# Designing a minibinder for the copper chaperone PCu(A)C from Methylobacterium

Target sequence: MTRRICSALCFALSVTTLGLAAPARAAEPVMAGALRIETPWMRATPGGAKVAGGYVRVTNTGTQADRLTGAAIATAGRGAIHSMTMAGSVMKMAPVPEGLPIGPGQTIELKPGGLHLMFEDLKTAPKVGEPVSGTLSFERAGTVPVTFAVAPIGATSPNAAGPAAPAPHHHH

Starting binder: QQKEVEFDIEGMSEEDMSKLFKKKFKDDESAKQFSKIEKEFKKSGGKNPEPLMEYFMDYLWALRQ

The structures and binding effects described here are plausible, but all were computed rather than measured.

## Step 1: I37P, S44N, E50M

In the binder's helix 2, I37 lay against target P46 and I153, and S44 hydrogen-bonded to the backbone of target G154. E50, in helix 3, only grazed the target. One would expect this variant to bind more weakly than the starting design, which remained the reference.

M50 gained contact with target M84, M91 and G113, and N44 bonded to the I153 backbone, but helix 2 lost its hold on P46. Proline probably distorted that helix.

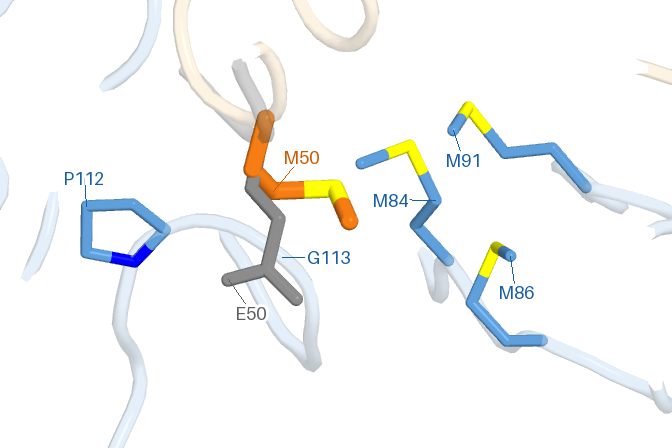
E50M near target M84, M91 and G113, with the old side chain gray, the new one orange and target residues blue. Throughout, dashed lines are the polar contacts of just the one model drawn; the text counts only contacts that most of the models share.

## Step 2: E4Y, P51V, D58F

Loop residue E4 rested on target K92 and A94. In helix 3, P51 touched target R43, P112 and T156, while D58 hydrogen-bonded to target H82 and H116. Predicted affinity was higher than the reference's, and all three edits were carried forward.

Y4 kept the same partners, and V51 met target R43 and G154. F58 spread across target G53, M84, M93, H116 and M118. This methionine-rich patch plausibly suited an aromatic ring better than a carboxylate, which is costly to bury.

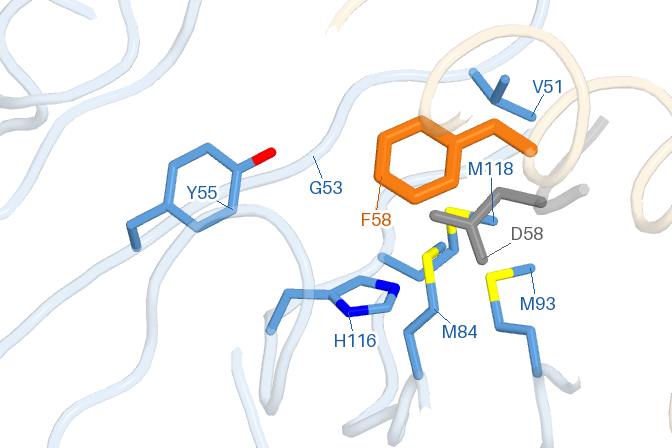
D58F among target G53, M84, M93, H116 and M118.

## Step 3: E10K, E40Q, S44L

Loop residue E10 brushed target S89. In helix 2, E40 touched target I153, and S44 now only skimmed I153 and G154. Together, these edits lowered predicted affinity and were dropped.

All three new side chains made closer or additional contacts, but binder E54 lost its hydrogen bond to target Y55, and binder N48 left T156. The cause was unclear.

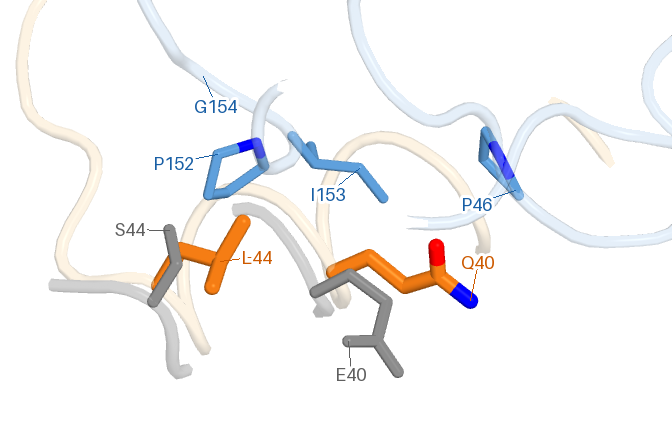
E40Q and S44L beside target P46, I153 and G154.

## Step 4: E10K, S30R, Q33R

E10 lay at the edge of target S89. In helix 2, S30 grazed target K50 and Q33 sat against target G48. The variant was expected to bind about as tightly as the reference, which stayed in place.

K10 settled against S89, while neither arginine found a lasting partner. The arginines probably faced solvent, doing little either way.

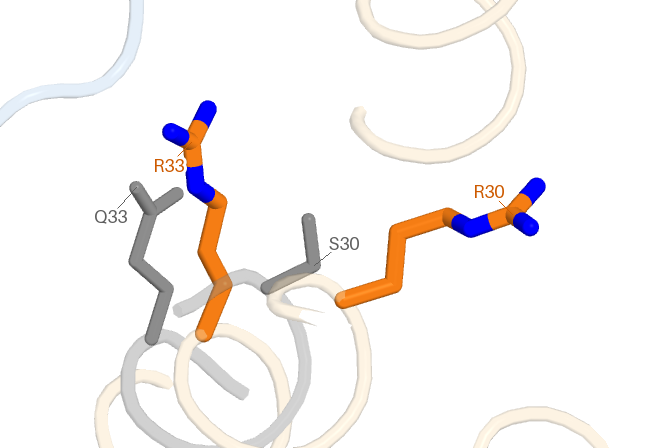
Q33R and S30R, with the old binder overlaid on the new pose and no target residue near enough to draw.

## Step 5: Q33V, K36A, Y55E

In helix 2, Q33 touched target G48 and K36 touched target P46. Binder Y55, in helix 3, lay against target R43 and I153 and bonded to the A44 backbone. Affinity appeared higher in the prediction, and this variant became the reference.

E55 formed a salt bridge with target R43, joining the one from binder E54. V33 covered target G48 and A49, and A36 kept P46. Charge pairing and a closer fit of small nonpolar side chains against this loop may both have helped.

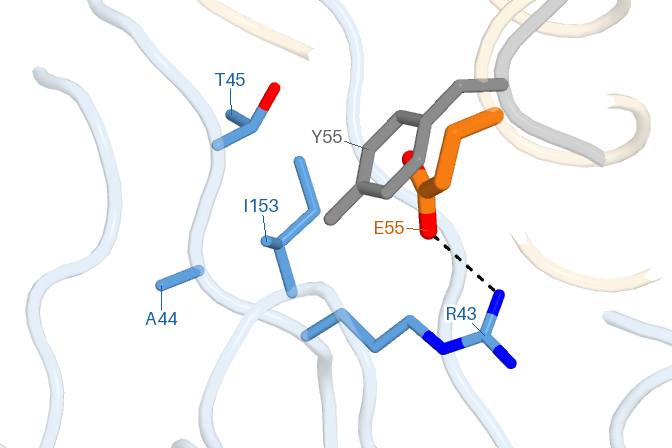
Y55E next to target R43, A44 and I153.

## Step 6: I9V, S30Q, Y59W

I9, just past strand 1, nestled against target M86 and M91. S30 had no stable partner, and Y59 in helix 3 touched target A49. These edits reduced predicted affinity and were not kept.

V9 retained the backbone bond to target S89 but reached neither methionine, and W59 lost A49. Those losses apparently outweighed Q30's new bond to the target G48 backbone.

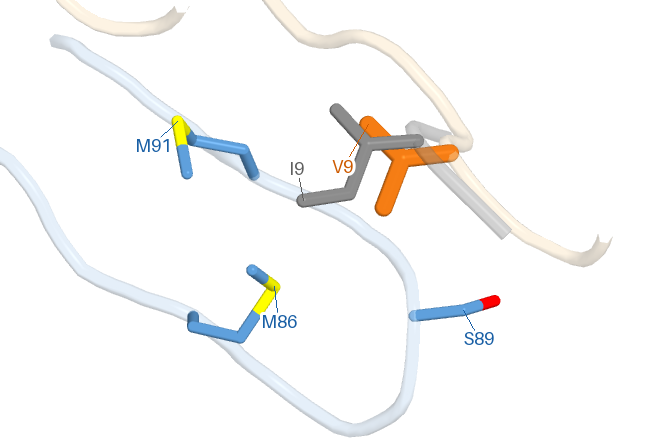
I9V beside target M86, S89 and M91.

## Step 7: E6D, V33F, A36G

E6, in strand 1, lay across target V90 and K92, while V33 and A36 covered target G48, A49 and P46. One would expect weaker binding than the reference's, so the edits were discarded.

D6 kept its partners and F33 added P46, but G36 almost lost it. Binder F41, E55 and Y59 also shed contacts. Glycine may have loosened helix 2, or the larger ring may have shifted it.

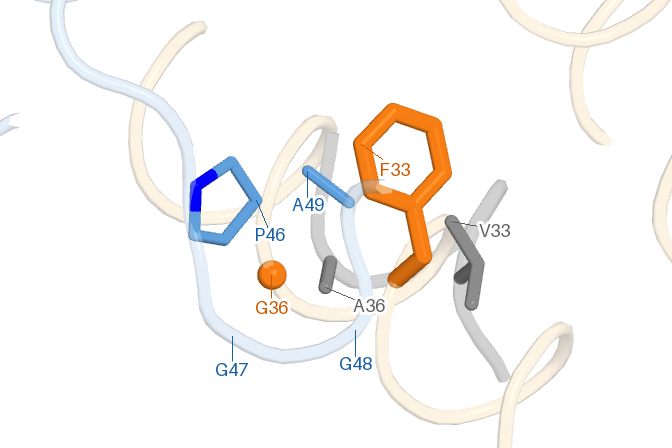
V33F and A36G along target P46, G48 and A49.

## Step 8: I9V, E50D, M53I

I9 contacted target M86 and M91, and in helix 3, E50 touched M86 and M53 touched M91. Predicted affinity was lower, leaving the reference unchanged.

V9 and D50 lost these contacts, and I53 only brushed M91. The shorter side chains seemingly could not reach the methionines.

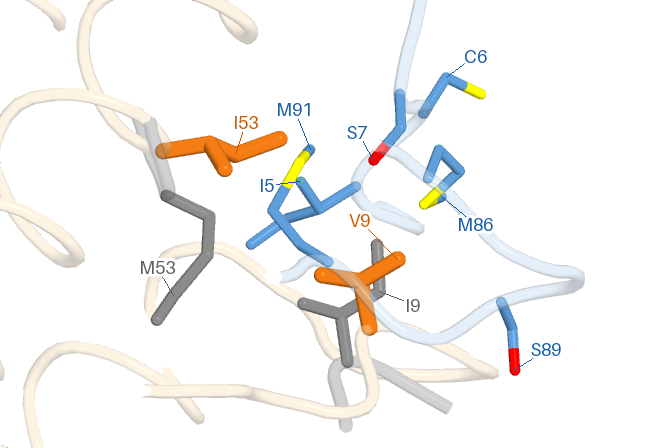
I9V and M53I near target M86, S89 and M91, with the old binder overlaid on the new pose.

## Step 9: E6K, I9L, F58I

E6 rested on target V90 and K92, I9 on M86 and M91, and F58 on V51, G53, M93, H116 and M118. The edits cut predicted affinity sharply and were dropped.

I58 lost target G53 and H116, and L9 lost M86. Isoleucine probably could not fill the ring's space, and K6 put a like charge beside target K92.

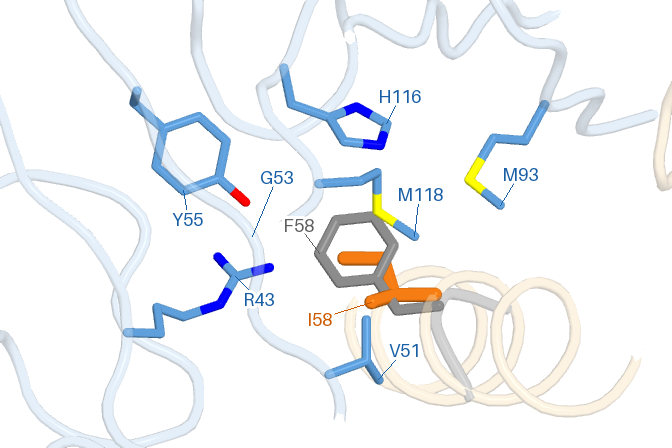
F58I facing target V51, G53, M93, H116 and M118.

## Step 10: F7M, F41Q, S44D

F7, in strand 1, paired through its backbone with target M91. In helix 2, F41 leaned on target G154, and S44 bonded to that residue's backbone. The variant was expected to bind less tightly and was set aside.

M7 preserved the pairing, but Q41 made only glancing contact and D44 none that lasted. Helix 2 had probably lost its grip on G154.

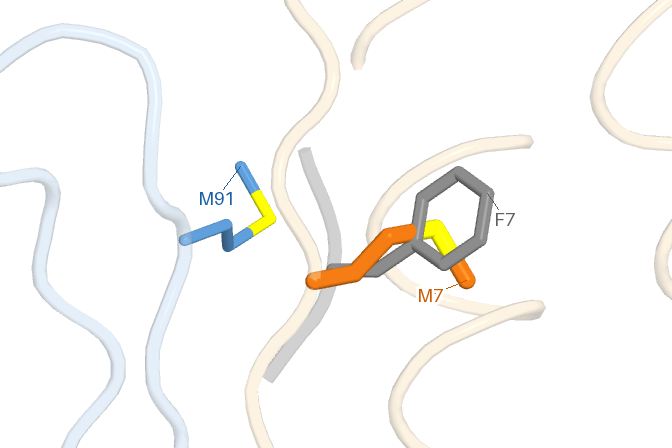
F7M opposite target M91.

## Step 11: Y4E, I9V, W61Y

Y4 touched target K92 and A94, and I9 touched M86 and M91. W61, in helix 3, covered target H82, M93, P95 and M118 and hydrogen-bonded to E120. Modelled affinity was lower, and the reference stood.

E4 gained a salt bridge to K92, but V9 again missed both methionines, and Y61 lost P95 and the hydrogen bond. The new charge pair apparently could not offset the smaller side chains.

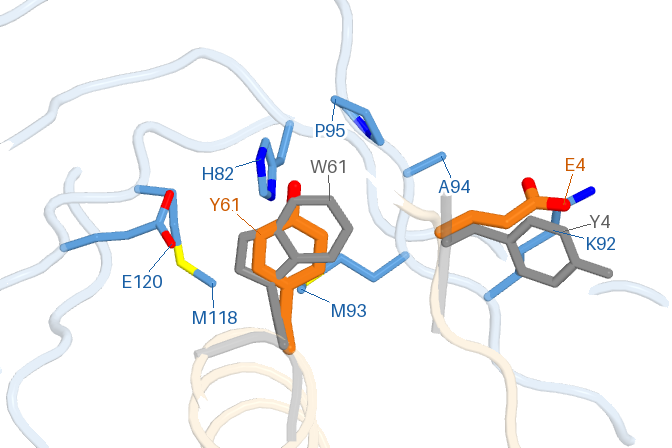
W61Y and Y4E near target H82, K92, P95, M118 and E120.

## Step 12: Y4A, E10D, F41Y

Y4 lay on target K92 and A94, E10 grazed S89, and F41 met G154. These edits greatly reduced predicted affinity and were not retained.

Each replacement kept its partners, although binder E6 lost target V90 and F58 lost target V51. Alanine buries less surface than tyrosine, but the contacts did not explain so large a fall.

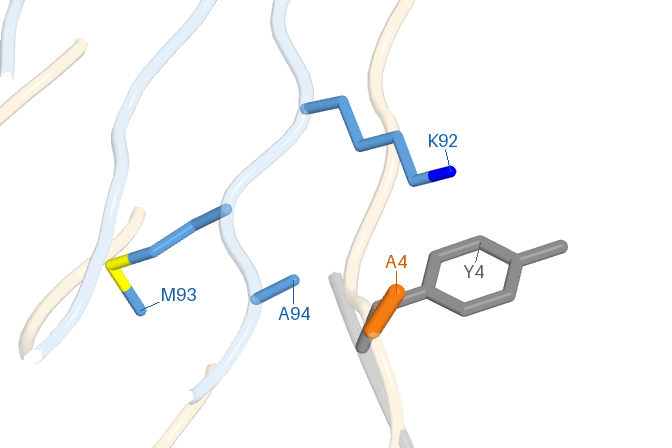
Y4A beside target K92, M93 and A94.

## Step 13: D8Y, F41L, E54Y

D8, in strand 1, hydrogen-bonded to target S89 and touched V90, while F41 touched G154. E54, in helix 3, formed a salt bridge with target R43 and bonded to the G113 backbone. One would expect a weaker binder, and the reference was kept.

Y54 still lay against target M84 and P112 but made neither polar link. Y8 lost the S89 bond, and L41 scarcely reached G154. Bulk seemed a poor substitute for specific polar pairing.

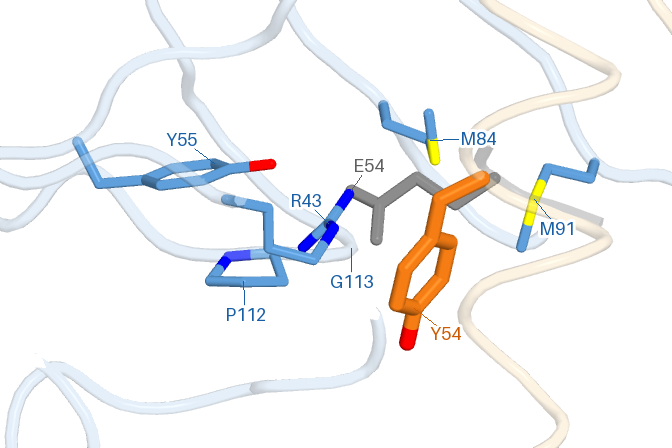
E54Y among target R43, M84, P112 and G113.

## Step 14: F7M, E40D, S44P

F7 paired with target M91, E40 skimmed P46 and I153, and S44 bonded to G154. Predicted affinity was far lower, so nothing was carried forward.

M7 kept its backbone bond, D40 stayed marginal, and P44 lost steady contact. Proline removed the hydroxyl and may have disrupted helix 2.

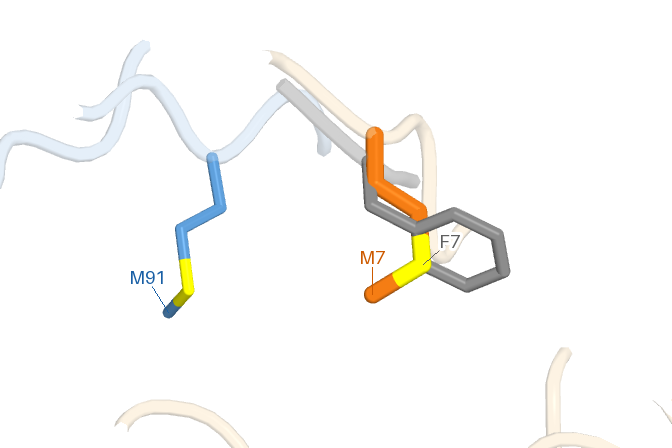
F7M alongside target M91.

## Step 15: D8G, E54L, E55Q

D8 bonded to target S89, and E54 and E55 both formed salt bridges with target R43. The edits lowered predicted affinity steeply and were discarded.

No reliable bound arrangement emerged, so new contacts could not be read. Removing both charges facing R43 was a plausible cause, as was placing flexible glycine in the strand.

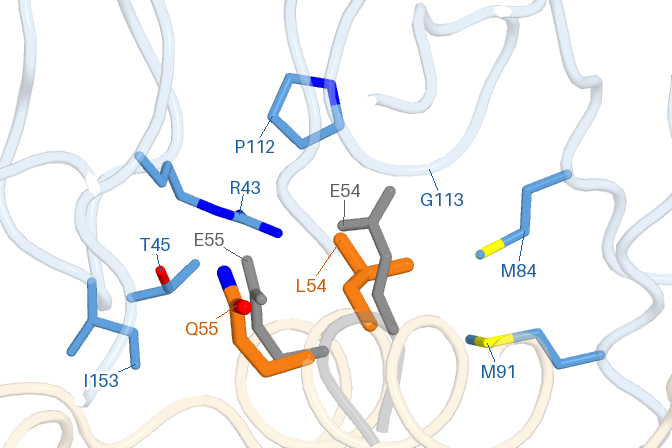
E54L and E55Q near target R43, M84, P112 and I153.

## Step 16: E6T, D8L, E54I

E6 touched target V90 and K92, D8 bonded to S89, and E54 engaged R43 and G113. The variant was expected to bind far more weakly and was dropped.

Its placement on the target was also too uncertain to interpret. Neither L8 nor I54 could have made the old side-chain hydrogen bonds, which may explain the result.

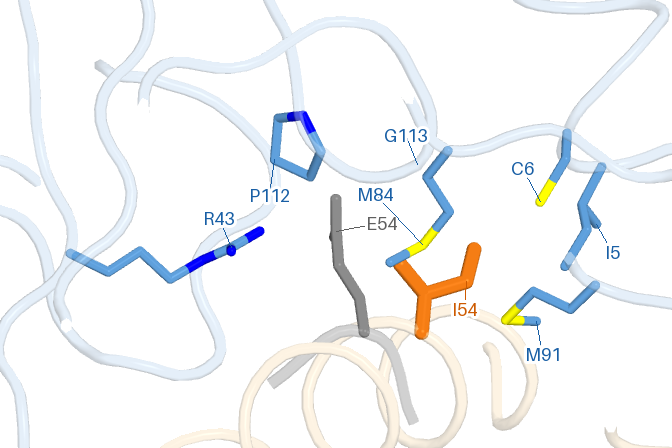
E54I near target R43, M84, P112 and G113.

## Step 17: S44I, E54A, W61E

S44 bonded to target G154, E54 to R43 and G113, and W61 to E120. Computed affinity was much lower, and the reference held.

All those bonds disappeared. A54 touched only target M84 and M91, and E61 lost H82 and P95. Glutamate was probably ill suited to a largely nonpolar patch bordered by acidic E120.

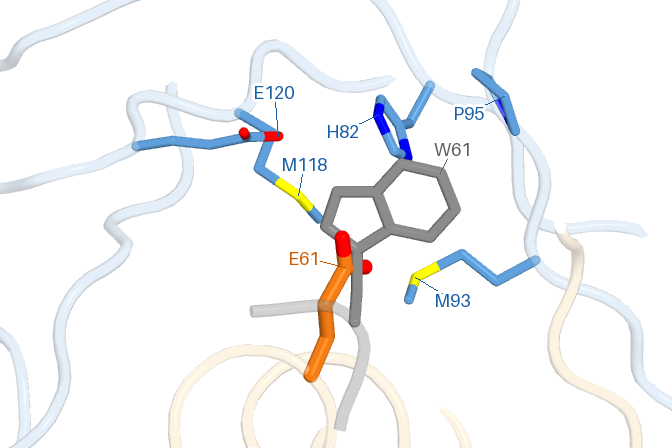
W61E facing target H82, M93, P95, M118 and E120.

## Step 18: Y4I, E40W, F58I

Y4 rested on target K92 and A94, E40 grazed P46 and I153, and F58 filled the patch around M93. These edits strongly reduced predicted affinity and were not kept.

I4 held its partners and W40 gained a bond to the target I153 backbone, but I58 again lost G53 and H116. The echo of step 9 suggested that the ring mattered, though neither step isolated it.

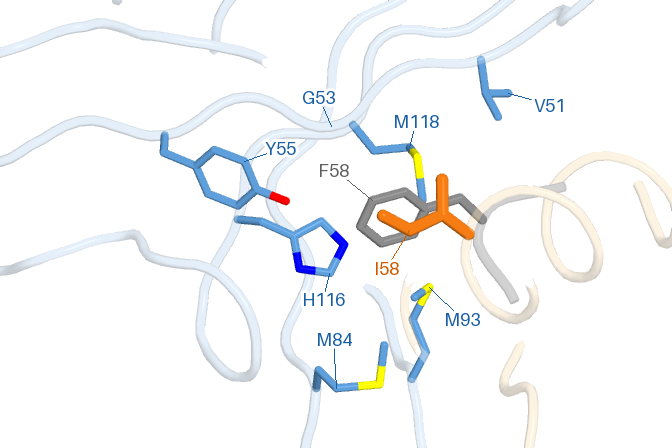
F58I among target V51, G53, M93, H116 and M118.

## Step 19: D8G, I9F, M57S

D8 bonded to target S89, I9 touched M86 and M91, and M57 in helix 3 spanned M84, M91 and K92. One would expect much weaker binding, and the edits were dropped.

G8 lost its hydrogen bond, F9 lost M91, and S57 retained only M91. Thinner packing around the target's methionines probably contributed.

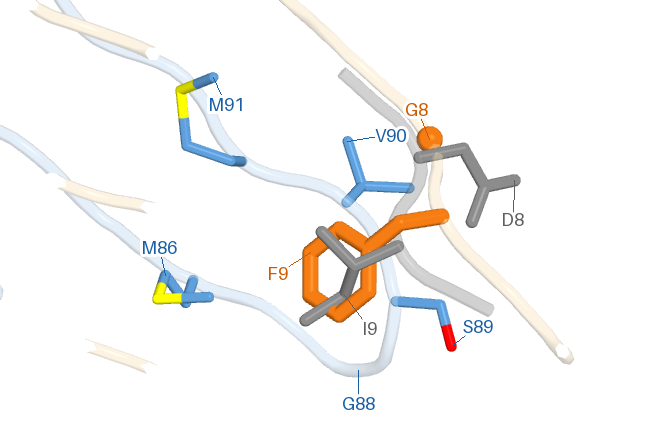
I9F and D8G beside target M86, S89, V90 and M91.

## The final design and what the target favors

The best design came from step 5 and carried E4Y, Q33V, K36A, P51V, Y55E and D58F. It was predicted to bind far more tightly than the start, with a confidently modelled interface.

Final binder: QQKYVEFDIEGMSEEDMSKLFKKKFKDDESAKVFSAIEKEFKKSGGKNPEVLMEEFMFYLWALRQ

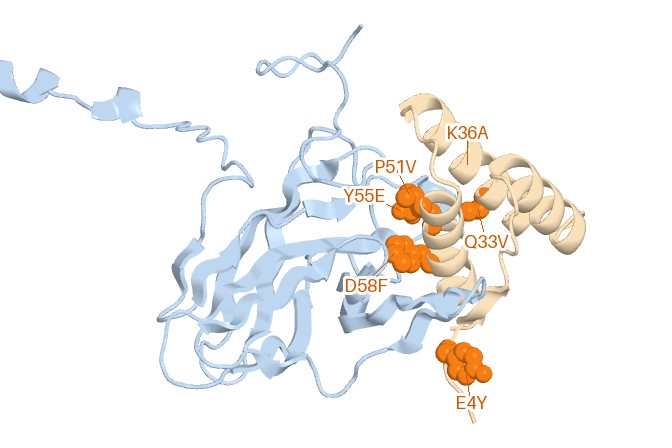
The final complex, with the target pale blue, the binder pale orange and side chains that differ from the start as orange spheres.

Because edits always came in groups, each position's role is an inference. In helix 3, the predictions favor large aromatics, F58 and W61, over target M93 and M118, and glutamates at 54 and 55 facing target R43. They also favor long nonpolar side chains, M53 and M57, against target M91.

Binder V5, F7 and I9 pair through their backbones with target M93, M91 and S89. Here the favored side chains are aspartate at 8 for the S89 bond, isoleucine at 9 to reach both M86 and M91, and possibly tyrosine at 4. In helix 2, small V33 and A36 suit the target's P46–A49 loop, while F41 and S44 hold target G154.

The predictions argue against removing the charge at 54, shrinking the aromatics, replacing I9 or S44, and putting proline or glycine into helix 2 or glycine into strand 1.